# Substitutions in a minibinder against a Sphingomonadales heme NO-binding protein

The surface that the binder covered on the heme NO-binding protein from Sphingomonadales had a nonpolar center, rich in aromatic and aliphatic side chains. Beside it lay the target's amino terminus, several loops and a stretch of acidic residues.

Target sequence: MKGVIFNLVEEVVAEAFGADAWDAMLDSAGLDGAYTSLGSYPDAELTALVMAGAGLTGAAPDALVRDIGRLAIPRLEARYPQFFAGAGNARAFILAINTIIHPEVRKLYSGAHCPHFHFATHGRGLILGYDSPRRLCHLAHGFIDGLALRYGEQISVSQPRCMHRGDAMCQLQLDWA

The starting design was a helical minibinder of 78 residues, with its first helix set against the nonpolar center.

Starting sequence: QLSPADAALQERLQREFFVLMINSMFFGPNDEGWARLAPYEPDPKDERLERLRPRLRRRRARGGGSPEEDAAAIRARQ

Folding the sequences together gives this model.
């Protein structure tokens, strides 16, 4: 897991619960919190922080992950304002995540081992396919909730398939009101 | 400061960094991609480490660590 992800989570937690909450999570997880944006750190450290935050707040871990995703959207916009302005709506934003715009960036995703989200249309909605050992569909759900708020849209999210229920992959069905 | 062409290029590369960050979060790291786009990261690592110093000082006041250990921990994460 890249350190920029931990730093994003720190900002979300500090904004929502105060800087003391992040320190309490680090202490409970036995972590020093010295994450540099380009550093690589074990995925288990993020899992431990989520479990610590769930214990401190009384929230279910998956509900906390979804809330982190929702609250991350304004933090991401503060860092990457042009991506949000350029997208113009939540559907365009979501579809743009798979866009490989520059040939040199495309080389970085070269070969059959460049995993990404799979999109299909469903009526006026979208089906988002997610298959990863990280099992972060609740984070994706939270991101969609945050995008709905950012663009002033109403998006219902259901999960016809979910790895947390024993399915082989996650499918998120997005329906606009 | 930046020309219109240089500003447009920087903006595109920051968008590509954003896409890389999202994909690495959900699917795992791409170290070659990160090395390519690192200069366009908008939040420098040194600023991140400065936010750590108050936490380490507070832990030391509670009977943990020393200034030398705190400095070593910061350097080890760079």

All structures and binding effects described here were computed rather than measured. Each mutant was compared with the parent sequence, meaning the best design up to that point.

## L49H

The predicted affinity of L49H showed no real departure from the parent sequence. Binder Leu49, in helix 3, had only grazed target Thr36, and histidine found no steady partner, so there was probably little to lose at this position. Leucine was kept.

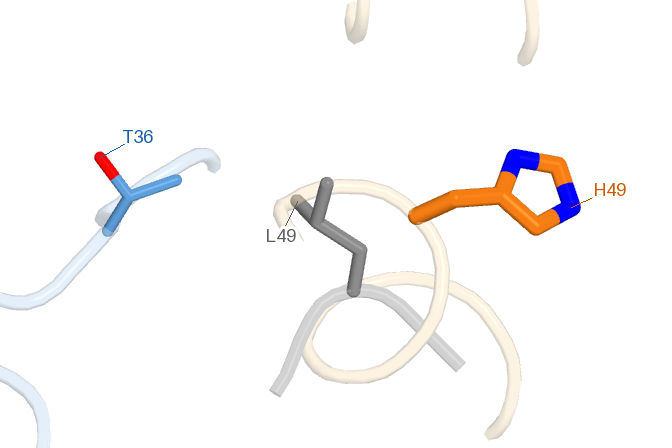
L49H beside target Thr36, with the old side chain in gray, the new one in orange and the target residue in blue. The close-ups each come from a single predicted structure, whose polar contacts are dashed; only those that persist from model to model count as bonds in the text.

## R55W

The modeled complex suggested that R55W left binding essentially unchanged. Binder Arg55, in helix 3, had rested against target Asp23 and Leu26, forming a salt bridge with the aspartate. Tryptophan lay against target Asp32 instead, and this new packing may have offset the lost charge pair. The substitution was not retained.

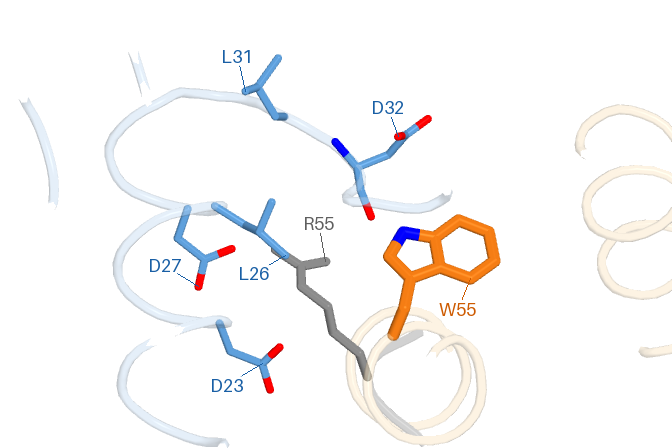
R55W with target Asp23, Leu26, Asp27, Leu31 and Asp32.

## F18L, S24Q and E32L

By the model's reckoning, the mutant combining F18L, S24Q and E32L was a weaker binder than the parent sequence. In helix 1, binder Phe18 had nestled among target Leu76, Tyr80, Phe83, Phe84 and Phe93, and the Ser24 backbone had hydrogen-bonded to target Arg134. Binder Glu32, in helix 2, had only brushed target Leu108.

The mutant could not be placed reliably. Losing an aromatic ring or crowding the serine site could have hurt, but neither effect was isolated. All three substitutions were dropped.

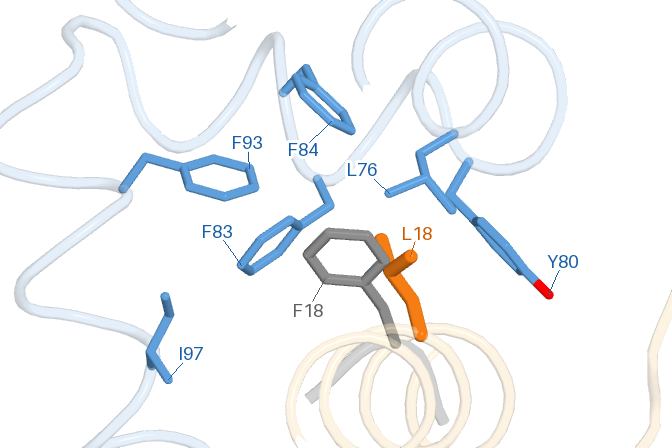
F18L among target Leu76, Tyr80, Phe83, Phe84, Phe93 and Ile97.

## R36G

With R36G, the binder was predicted to hold the target less tightly. Binder Arg36, in helix 2, had leaned on target Leu108, and the mutant's pose was uncertain. Glycine lacks a side chain and tends to destabilize helices, either of which might explain the decline. Arginine stayed.

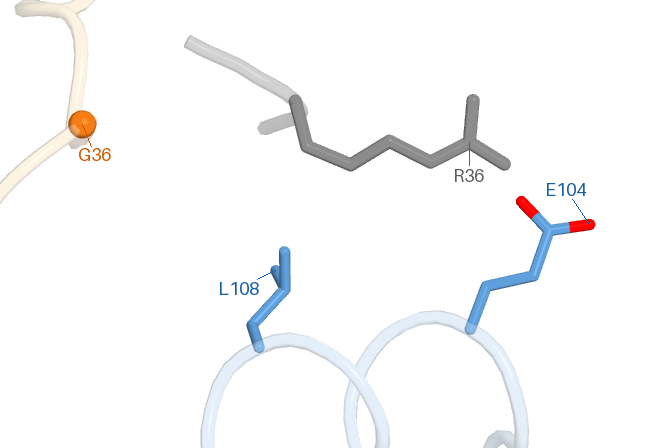
R36G overlaid on the parent's pose, near target Glu104 and Leu108.

## M25D

Computed affinity declined with M25D. Binder Met25, in helix 1, had contacted target Ile5, Leu139 and Phe143, with a hydrogen bond from its backbone to target Arg134. No dependable pose emerged for the mutant, but burying a carboxylate among those nonpolar groups would probably cost hydration with little in return. Methionine was retained.

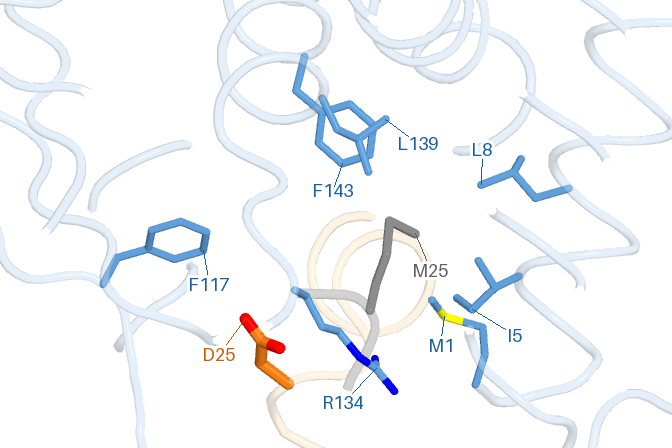
M25D superimposed on the parent's pose, with target Ile5, Leu8, Arg134, Leu139 and Phe143.

## L20M, I22Q and F26H

Modeling suggested that L20M, I22Q and F26H together loosened binding greatly. All three lay in helix 1, where binder Leu20 had touched target Tyr109, and binder Ile22 had met target Ile97 and Phe143. Binder Phe26 had occupied a pocket lined by target Phe117, Tyr130, Leu136, Leu139, Ala140 and Phe143.

The mutant's placement was unresolved. Introducing two polar side chains into the nonpolar center was a plausible cause of the loss, although no single substitution could be blamed. The set was discarded.

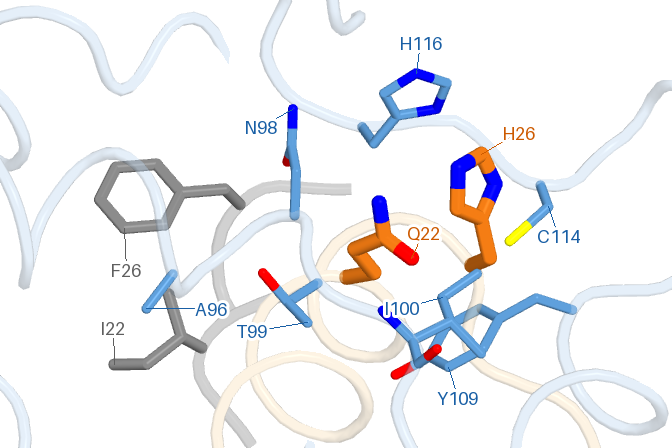
F26H and I22Q laid onto the parent's pose, with target Ala96, Asn98, Thr99, Ile100, Tyr109, Cys114 and His116.

## Q78H

In the model, Q78H was about as good a binder as the parent sequence. Gln78, the binder's last residue, had no lasting contact with the target, and histidine only skimmed target Ala34. The chain end seemed to contribute little, and glutamine remained.

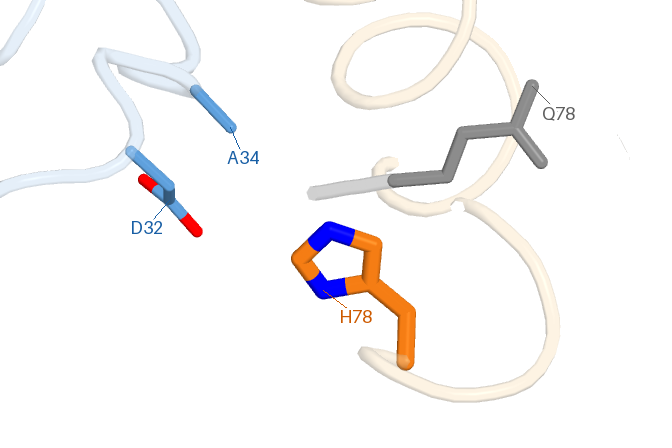
Q78H near target Asp32 and Ala34, with the parent overlaid on the mutant's pose.

## P29D, N30D and D31E

With P29D, N30D and D31E, the binder was predicted to grip the target more tightly. In the loop after helix 1, binder Pro29 had made only glancing contact with target Lys2 and Arg134. Aspartate formed a salt bridge with that arginine, lay against target Met1 and Lys2, and hydrogen-bonded to their backbone.

Binder Asp30 still touched target Leu108 but lacked the asparagine's hydrogen bond to its backbone. Binder Glu31, in helix 2, preserved a salt bridge with target Lys2 and added a hydrogen bond to target Ser40. Acidic side chains appeared to suit this basic patch, though this mutant did not separate their contributions. All three entered the parent sequence.

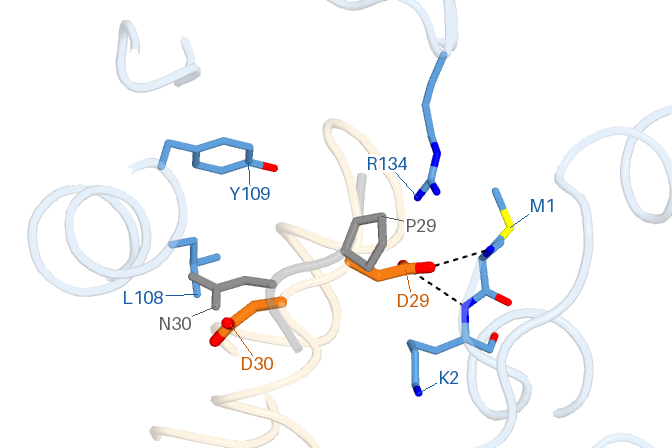
P29D and N30D with target Met1, Lys2, Leu108, Tyr109 and Arg134.

## F26Y

Predicted affinity improved with F26Y. Binder Tyr26 kept the phenylalanine's pocket contacts and its backbone hydrogen bonds to target Tyr130 and Ser132, while adding hydrogen bonds to the backbone of target Leu139 and Ala140. The gain probably came from a hydroxyl that found polar partners while the ring still filled the pocket. Tyrosine was carried forward.

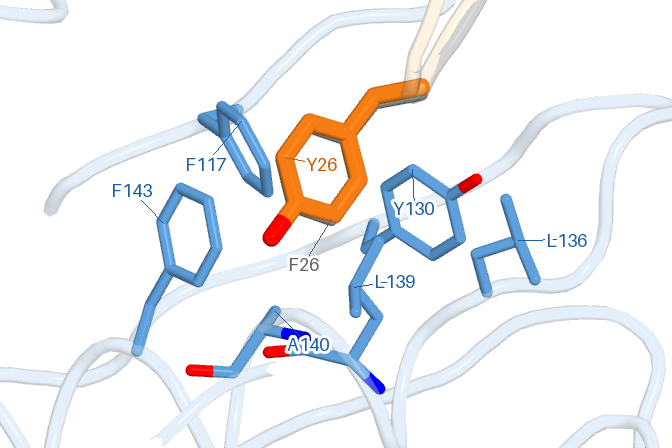
F26Y among target Phe117, Tyr130, Leu136, Leu139, Ala140 and Phe143.

## E47L

The modeled complex indicated that E47L loosened binding sharply. Binder Glu47, in helix 3, had rested on target Thr36 and hydrogen-bonded to both the backbone and side chain of target Ser37. Leucine, whose side chain cannot make such bonds, had no stable contact. The glutamate likely anchored helix 3 to this polar loop, and it was kept.

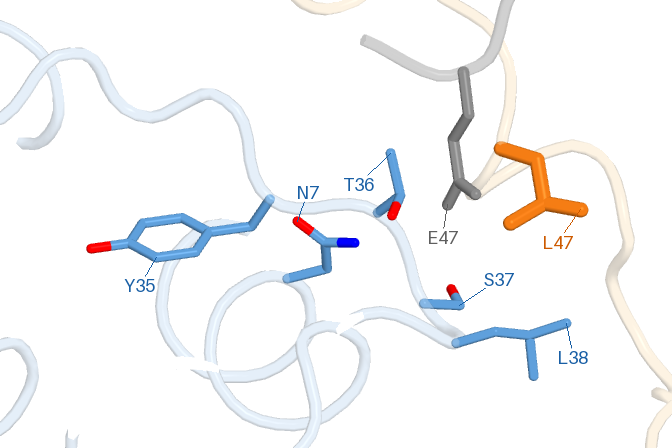
E47L beside target Asn7, Tyr35, Thr36, Ser37 and Leu38.

## E41Q

By the model's estimate, E41Q was a weaker binder than the parent sequence. In this binder loop, glutamate and glutamine both lay against target Leu38, so the local contacts did not explain the result. Farther away, binder Phe18 lost contact with target Ile97, as did binder Tyr26 with target Phe143. The substitution was set aside.

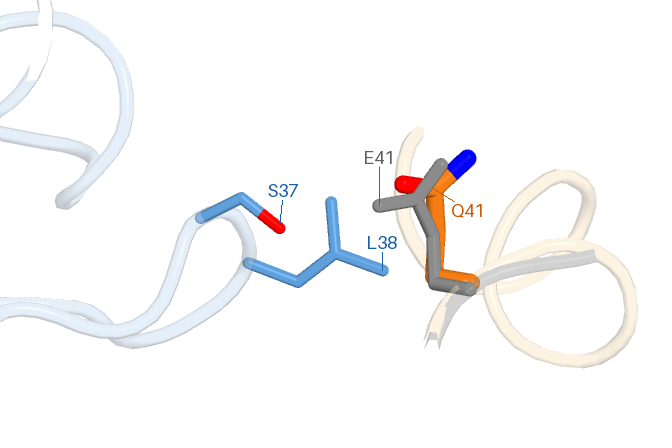
E41Q next to target Ser37 and Leu38.

## V19M, F27W and E47N

With V19M, F27W and E47N, the binder was expected to bind far less tightly. In helix 1, binder Val19 had met target Ile100, Ile101 and Glu104, while binder Phe27 had fitted against target Val105, Pro115, His116, Phe117 and Tyr130.

The mutant gave no trustworthy pose. Methionine and tryptophan may have been too bulky, and asparagine may have been too short to reproduce the bonds from binder Glu47 to target Ser37. These possibilities could not be separated, and the parent sequence stood.

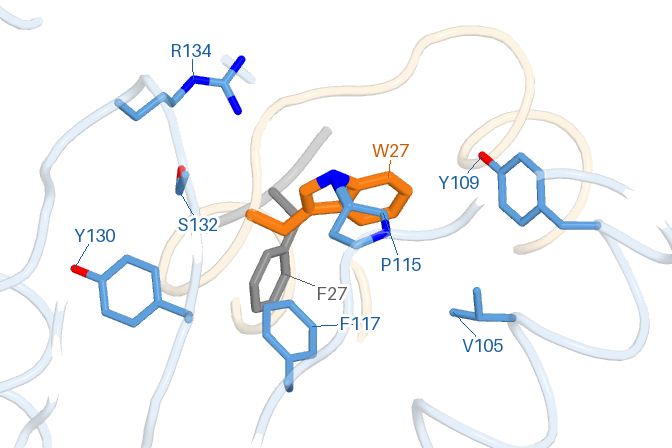
F27W with target Val105, Tyr109, Pro115, Phe117, Tyr130, Ser132 and Arg134.

## D29A

Computed affinity fell steeply with D29A. Binder Asp29 had supplied a salt bridge to target Arg134, a hydrogen bond to the backbone of target Met1, and packing against target Met1 and Lys2. Alanine scarcely reached the arginine. This single substitution supported an important role for the aspartate, which was retained, without establishing what N30D or D31E had contributed.

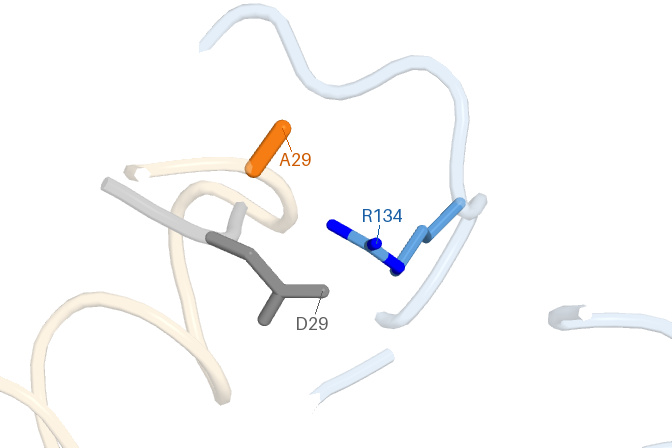
D29A near target Arg134, with the parent superimposed on the mutant's pose.

## F17R

The modeled complex suggested that F17R tightened binding. Binder Phe17, in helix 1, had lain against target Val4 and Tyr80. Arginine hydrogen-bonded to that tyrosine, although it also brought a positive charge close to target Arg79. Elsewhere, binder Phe18 gained contact with target Ile100, and binder Asn23 bonded to the backbone of target Ile101. The new interactions presumably outweighed any repulsion, and Arg17 joined the parent sequence.

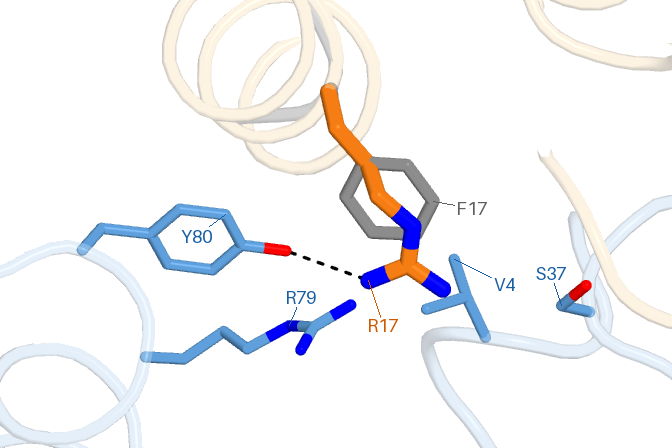
F17R with target Val4, Ser37, Arg79 and Tyr80.

## R77I

By the model's reckoning, R77I was a stronger binder than the parent sequence. Binder Arg77, in helix 4, had formed a salt bridge with target Asp32 in the starting design, but in the current parent it hardly touched that residue. Isoleucine settled against target Asp32 and Ala34. A compact nonpolar side chain may have fitted this loop better than a long, loosely engaged one. The substitution was adopted.

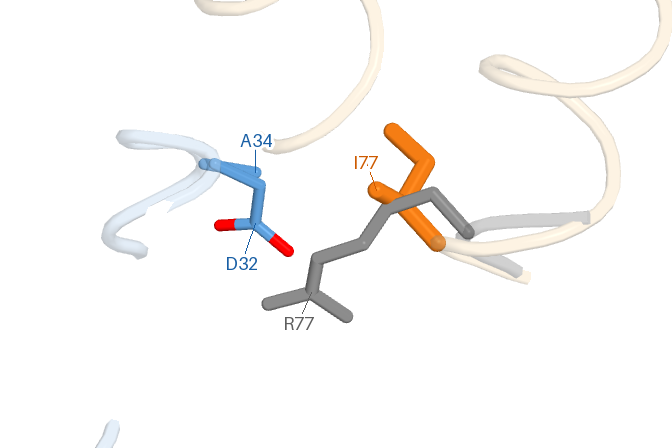
R77I beside target Asp32 and Ala34.

## S24R

With S24R, the binder was predicted to hold the target much less tightly. Binder Ser24, in helix 1, had sat against target Lys2 and Ile5, with its backbone bonded to target Arg134. The mutant could not be positioned with confidence. Arginine was probably too large for the site and may also have been repelled by the two basic neighbors. Crowding would fit the earlier mutant containing S24Q as well, though that one carried other changes. Serine was kept.

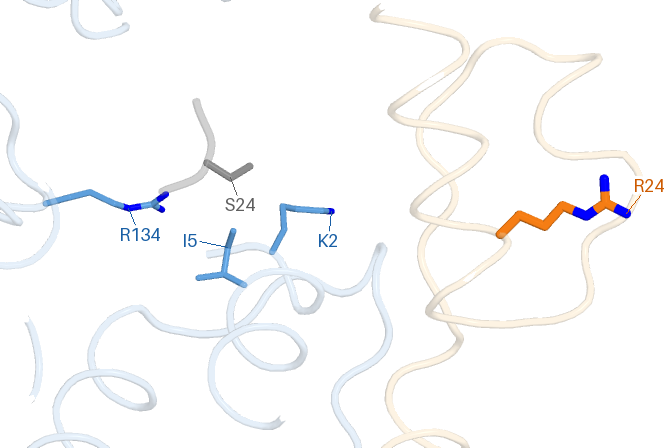
S24R overlaid on the parent's pose, with target Lys2, Ile5 and Arg134.

## The final design

The best design carried F17R, F26Y, P29D, N30D, D31E and R77I. It was predicted to bind far better than the starting design, and its interface was modeled with confidence.

Final sequence: QLSPADAALQERLQRERFVLMINSMYFGDDEEGWARLAPYEPDPKDERLERLRPRLRRRRARGGGSPEEDAAAIRAIQ

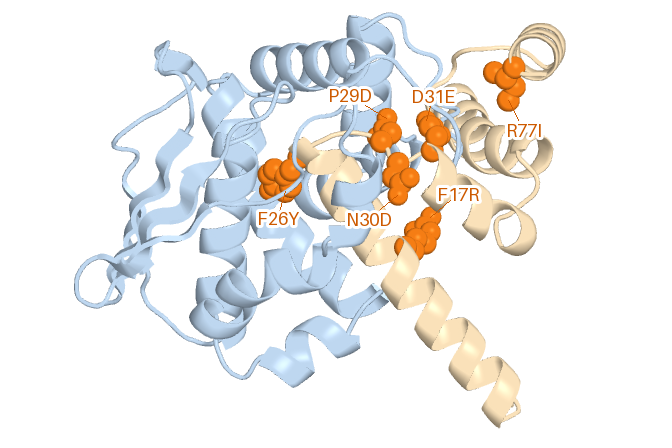
The whole final complex, with the target in pale blue, the binder in pale orange and the side chains that differ from the start as orange spheres.

## What this target wanted from a binder

The predictions favored a nonpolar face on helix 1, built from binder Phe18, Val19, Met21, Ile22, Met25 and Phe27. At position 26 they preferred tyrosine, which combined ring packing with hydrogen bonding to the target backbone. Position 24 appeared to need a small residue such as serine.

Around that center, the predictions favored specific polar partners: binder Asp29 for target Arg134 and the amino terminus, binder Glu47 for target Ser37, and binder Arg17 for target Tyr80. An acidic residue at binder position 31 paired with target Lys2, glutamate fared better than glutamine at 41, and isoleucine fared better than arginine at 77. Arginines in helix 3 faced the target's acidic stretch, although position 55 tolerated tryptophan, just as the peripheral positions 49 and 78 tolerated histidine.

The changes to avoid, according to the model, were a negative charge at binder position 25, a bulky basic residue at 24, glycine at 36, and loss of the carboxylates at 29, 41 or 47. Combinations that made the nonpolar face more polar or bulkier were also disfavored, although their individual substitutions were not tested alone.